Mutating a nanobody against a MarR family regulator

The target was a bacterial transcriptional regulator of the MarR family, or possibly one domain of it. The binding site combined an acidic helical surface with a neighbouring loop.

Target sequence: MAVKIARIYDAKEEKGVRVLTDRVWPRGVSKEDANLDHWLKEVAPTSDLRKWFNHDPQLFGAFKEKYEKELRENDDQKEAFEELKQIVKESKQDVLLLFAAKDTEHNQAVILKDLLDNQ

Starting nanobody: EVQLVESGGGLVQPGGSLRLSCAASGFTFKFYGMSWVRQAPGKGLEWIGVIWRDGSTNYNPSLKSLVTISRDNSKNTLYLQMNSLRAEDTATYYCARLRHSSDESGDLSNAIWGQGTTVTVSS

Predicted structure:
């Protein structure tokens, strides 16, 4: 069992436990195509943090630190992250963290995978 | 680990009311839809209804006037209120967690089940 990440628009055929990690539903994706096992929208960065980051790769280091702090301190995000850890712990299949952002290297799913891999 | 423990069963007179509880642990209760199912002696399973994570409900049409499902996320507890009980409501009552937190079908295939609590409606 491994934790993987994929852009939801590119992952229709990818198998495993499918977990959407965006706070807002991705535009143009039907529920049938998403085929989610879990939508853990509460695990996503706050709207304020996402707006501050604004997909700027130069801010990714600071974004990571701020997001990790949110996951430790915000009750809803902490609870959702604990549930994500439980899903990974119990899964017999790979867990696929899905995201909508075009930048496949600088997004919240990258951070979540790193945290889950390094428990 | 995931556990569901029903309680509140017992002997009740016809016409009476009873509230069953289902205590949940080992998972984040508020992210999952929850269902009640019953099994009368010698009979198959009968679906009672489901309560979704947003608190909305769907019921078996034949039981809709007799039951109310509710949840208290702060106590990780699911409830079943039953009114105007009849002898035919004698059964073991089970709570179940839907398999996936994004489930919208209410399908109980691979759901997590409790042990059940027995309700006997008798004079």

All structures and binding outcomes here were computed predictions, not measurements. Numbering runs sequentially along each chain and follows no antibody scheme.

At the start, binder CDR1 lay against the acidic surface: T28 and Y32 hydrogen-bonded to target E83, K30 paired with D76 and E79, and F31 packed alongside. In CDR2, R53 formed a salt bridge with target E42, while CDR3 reached target K31, D37 and H38.

Round 1 combined the binder mutations G26A, F31I and R53I, and predicted binding was reduced. G26 had only grazed target Q86, so losing the F31 ring or the R53 salt bridge seemed the likelier cause, but no reliable complex emerged.

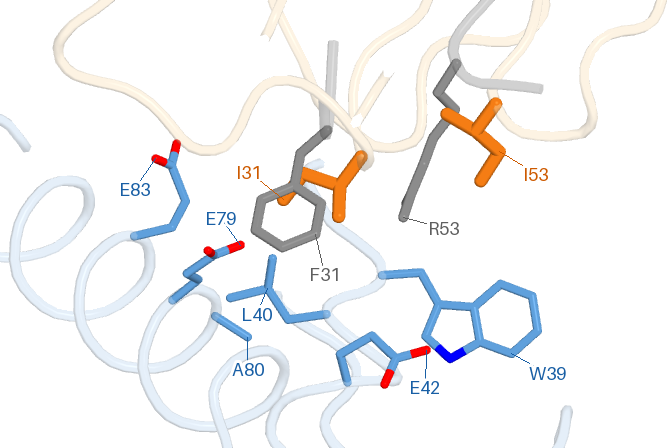
F31I and R53I near target E42, E79 and E83, with old side chains gray, new ones orange and target residues blue. Each close-up shows one of several predicted models, with close polar atoms joined by dashes; a bond that most other predictions lack is treated as absent in the text.

In round 2, F31I alone was predicted to impair binding. The phenylalanine had rested against target E42, E79, A80 and E83. The variant's placement was uncertain, but a shorter, branched isoleucine probably covered the alanine and the glutamates' hydrocarbon stems less well.

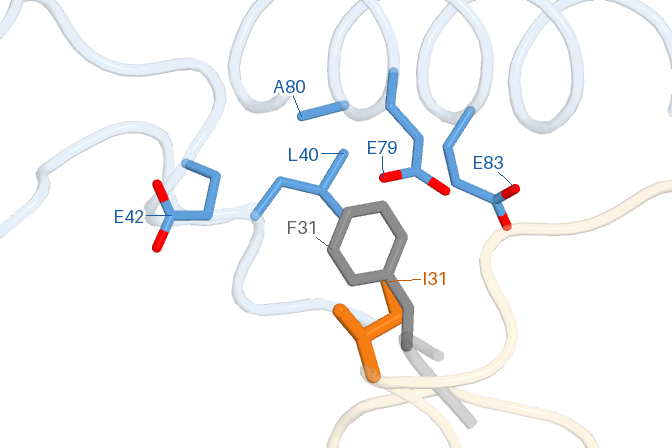
F31I among target E42, E79, A80 and E83.

Round 3 tried S101Y, which gave a poorer predicted binder with no dependable pose. The serine had hydrogen-bonded to target H38, and in this CDR3 arrangement a bulky ring may not have fitted.

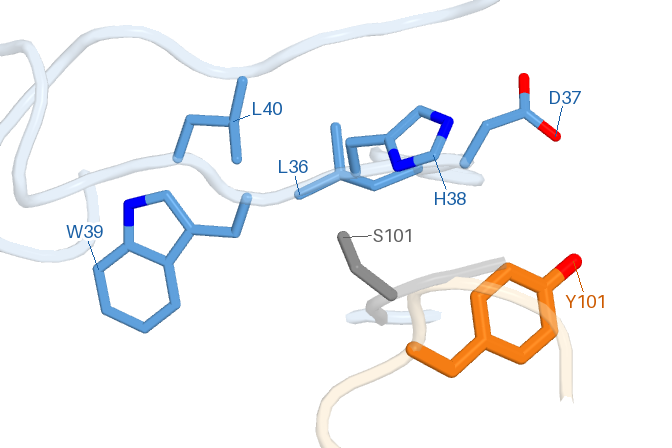
S101Y laid onto the earlier pose, near target D37, H38 and W39.

With F31Y, H100A and S102G in round 4, the nanobody was predicted to bind more weakly. Alanine could not keep the hydrogen bond from H100 to target D37, glycine removed a side chain beside target H38, and tyrosine added a hydroxyl to a packed ring. Their effects could not be separated.

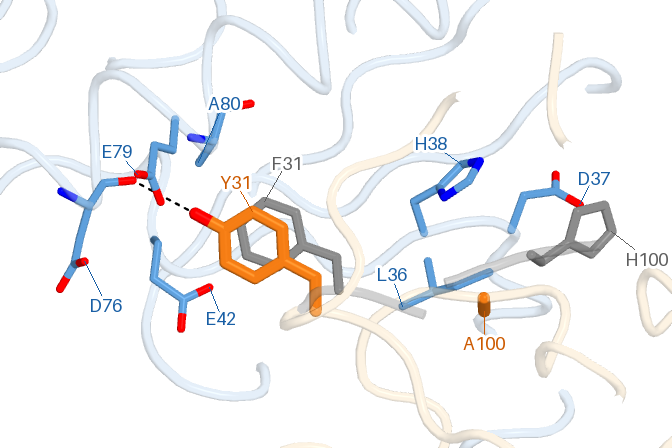
F31Y and H100A near target D37, E42 and E79.

Round 5, H100R, reduced predicted binding. Arginine might seem a natural partner for target D37, but it yielded no trustworthy complex, perhaps being too long to reproduce the histidine's hydrogen bond and packing.

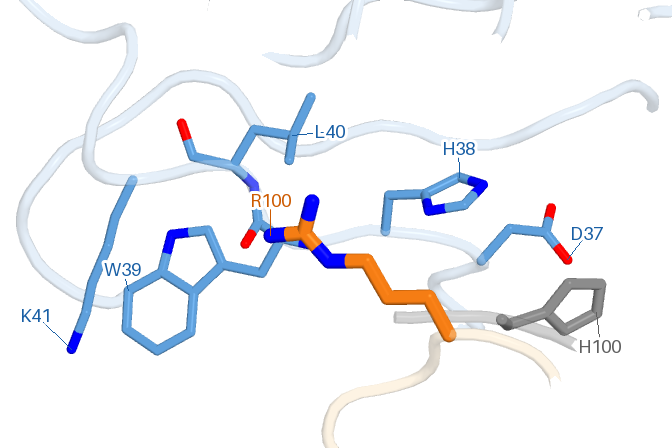
H100R laid onto the earlier pose, beside target D37 to K41.

Round 6 brought T28H, S56N and H100T, which together were predicted to improve binding. H28 kept the hydrogen bonds to target E83 and added packing against E82. T100 bonded to the backbone of target D37, while position 56 made no lasting contact before or after. Either change at the interface could have helped, and all three mutations entered the working design.

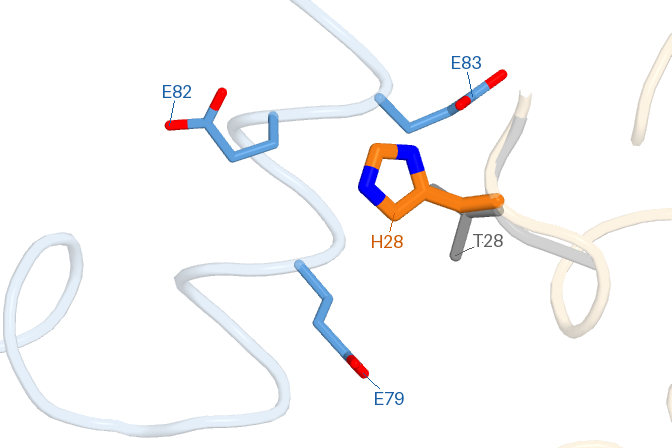
T28H with target E79, E82 and E83.

In round 7, R53E was predicted to impair binding severely. It replaced the positive partner of target E42 with a negative charge, probably turning a salt bridge into repulsion.

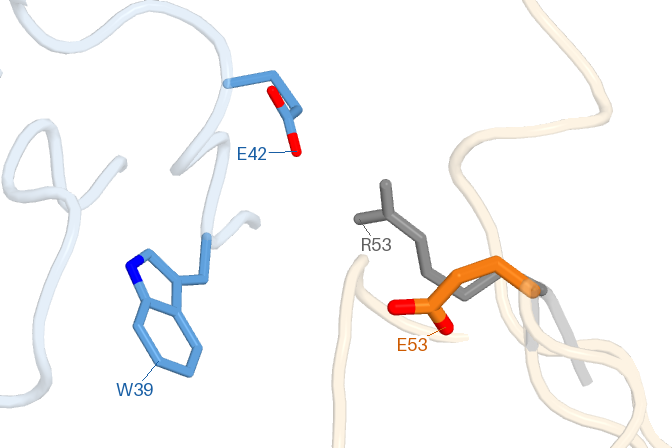
R53E near target W39 and E42.

Round 8 combined F31Y, S101R and E104H and produced a far poorer predicted binder. F31 had packed on the acidic helix, S101 had bonded to target D37 and H38, and E104 had paired with target K31. With three contact points altered and no clear pose, no single mutation could be blamed.

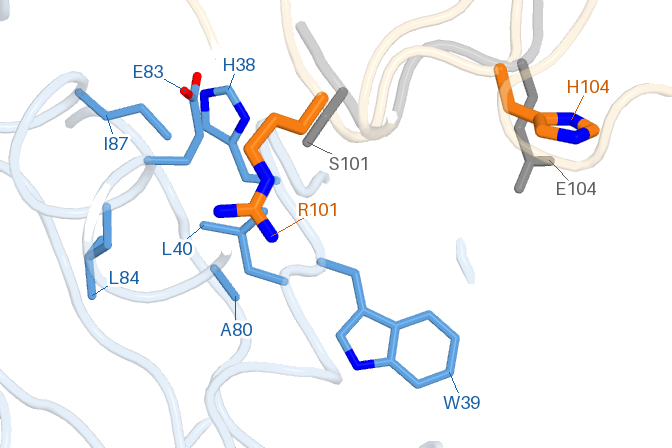
E104H and S101R laid onto the earlier pose, with target H38, W39, L40 and E83.

Predicted binding was reduced by S102G in round 9. The serine had hydrogen-bonded to the target backbone at D37, H38 and W39. Glycine has no hydroxyl to offer and may also have loosened CDR3.

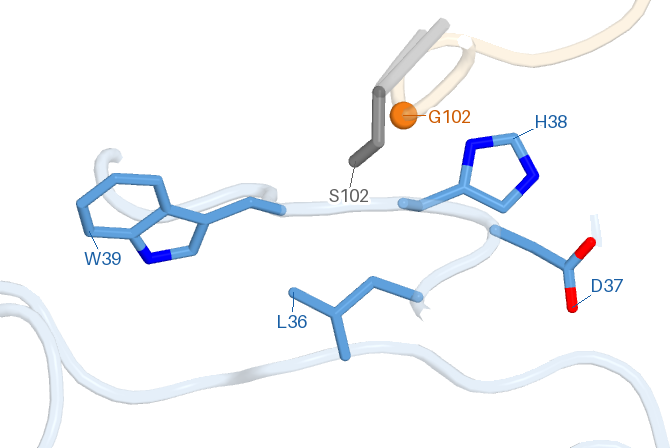
S102G beside target L36 to W39.

Round 10 introduced D103F, and the variant was predicted to bind more tightly. The aspartate had made no stable contact, whereas phenylalanine packed against target W25, K31 and W39, plausibly burying nonpolar surface. Nearby, binder R99 traded its salt bridge with target D37 for a bond to the L36 backbone, and binder T100 switched from D37 to H38. D103F joined the working design.

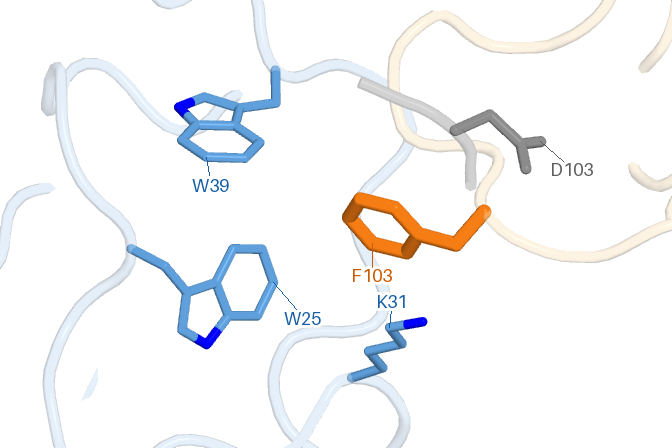
D103F with target W25, K31 and W39, the old binder laid onto the new pose.

In round 11, Y32I, R99Y and S101N greatly reduced predicted binding. All three original residues had made hydrogen bonds, Y32 to target E83 and the other two to the target loop's backbone. Disrupting these may have been costly, though the new contacts could not be established.

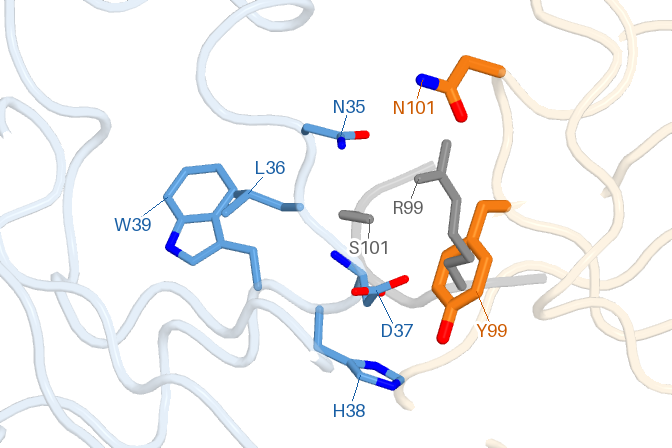
S101N and R99Y laid onto the earlier pose, beside target N35 to W39.

Round 12 applied S101Y to the working design and was predicted to improve binding greatly. Serine had touched target L36 and H38; tyrosine also reached W25 and W39, while its backbone bonded to that of D37. Binder R99 regained its salt bridge, and the mutation was kept.

The same mutation had hurt in round 3, before T28H, S56N, H100T and D103F. Those changes may have let CDR3 sit differently and make room for the ring. Consistent with such a shift, T100 now made the bonds to target D37 and H38 that S101 had once made.

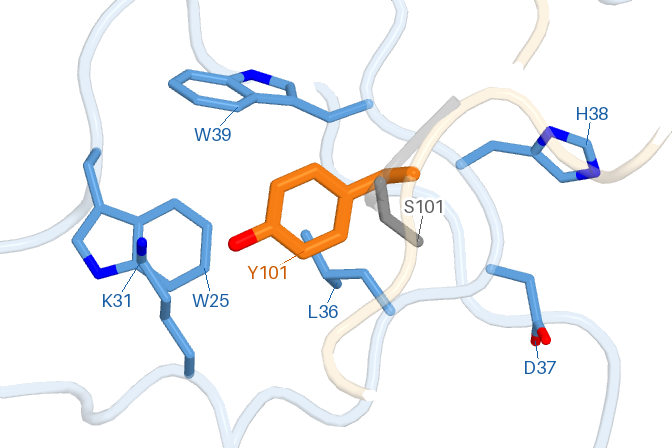
S101Y among target W25, L36, H38 and W39.

After F103G in round 13, predicted binding was essentially unchanged. F103 had by then moved to target K31 and E32, and glycine gave up those contacts. The ring had probably become dispensable once Y101 covered the tryptophans. The working design retained F103.

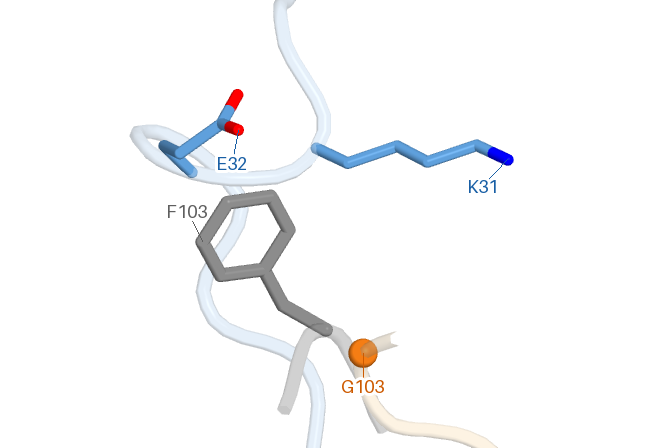
F103G near target K31 and E32.

Round 14 tested F31L, R99H and T100Q, a combination predicted to bind much more weakly. It removed the aromatic ring at 31, the arginine paired with target D37, and a compact threonine bonded along target D37 to W39. Any of these could have mattered, and no credible pose was found.

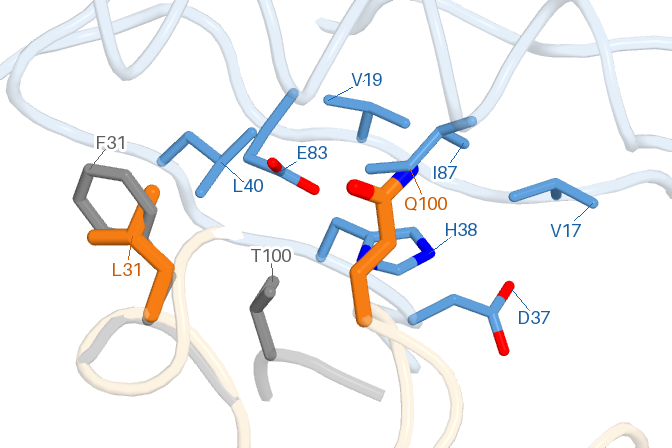
T100Q and F31L laid onto the earlier pose, with target D37, H38, L40 and E83.

In round 15, Y32K sharply reduced predicted binding. Tyrosine had both packed against and hydrogen-bonded to target E83. Lysine offered a complementary charge, but apparently that could not replace a rigid ring holding a hydroxyl in place.

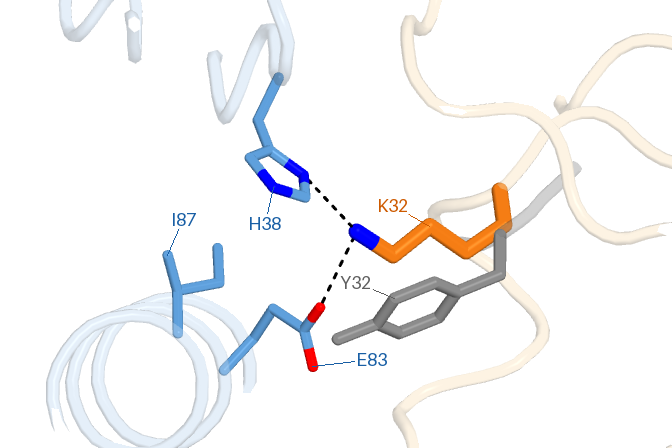
Y32K near target H38, E83 and I87.

The best design was the one from round 12, carrying T28H, S56N, H100T, S101Y and D103F. It was a far better predicted binder than the start, with a confidently modelled interface.

Final nanobody: EVQLVESGGGLVQPGGSLRLSCAASGFHFKFYGMSWVRQAPGKGLEWIGVIWRDGNTNYNPSLKSLVTISRDNSKNTLYLQMNSLRAEDTATYYCARLRTYSFESGDLSNAIWGQGTTVTVSS

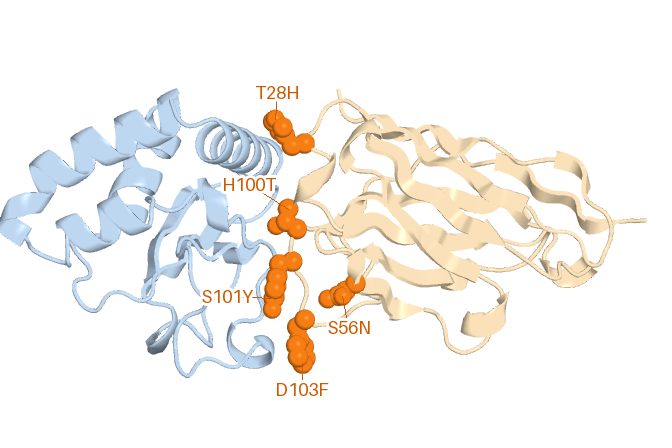
The final complex, with the target pale blue, the binder pale orange and the side chains that differ from the start as orange spheres.

Against the target's acidic surface, the predictions favor a binder with aromatic F31 and Y32, a hydrogen-bonding residue such as histidine at 28, and positive charges at R53 and K30, although K30 was never varied. Along the target loop, they favor R99 beside D37, a compact polar threonine at 100 and, once the surrounding residues allow it, tyrosine at 101 against W25 and W39. Position 103 then appears to need no side chain.

The predictions argue against a negative charge at binder position 53, isoleucine in place of the ring at 31, and glycine at 102 while that serine bonds to the target backbone. They also discourage adding positive charge simply because the target is acidic: lysine at 32 and arginine at 100 both reduced predicted binding.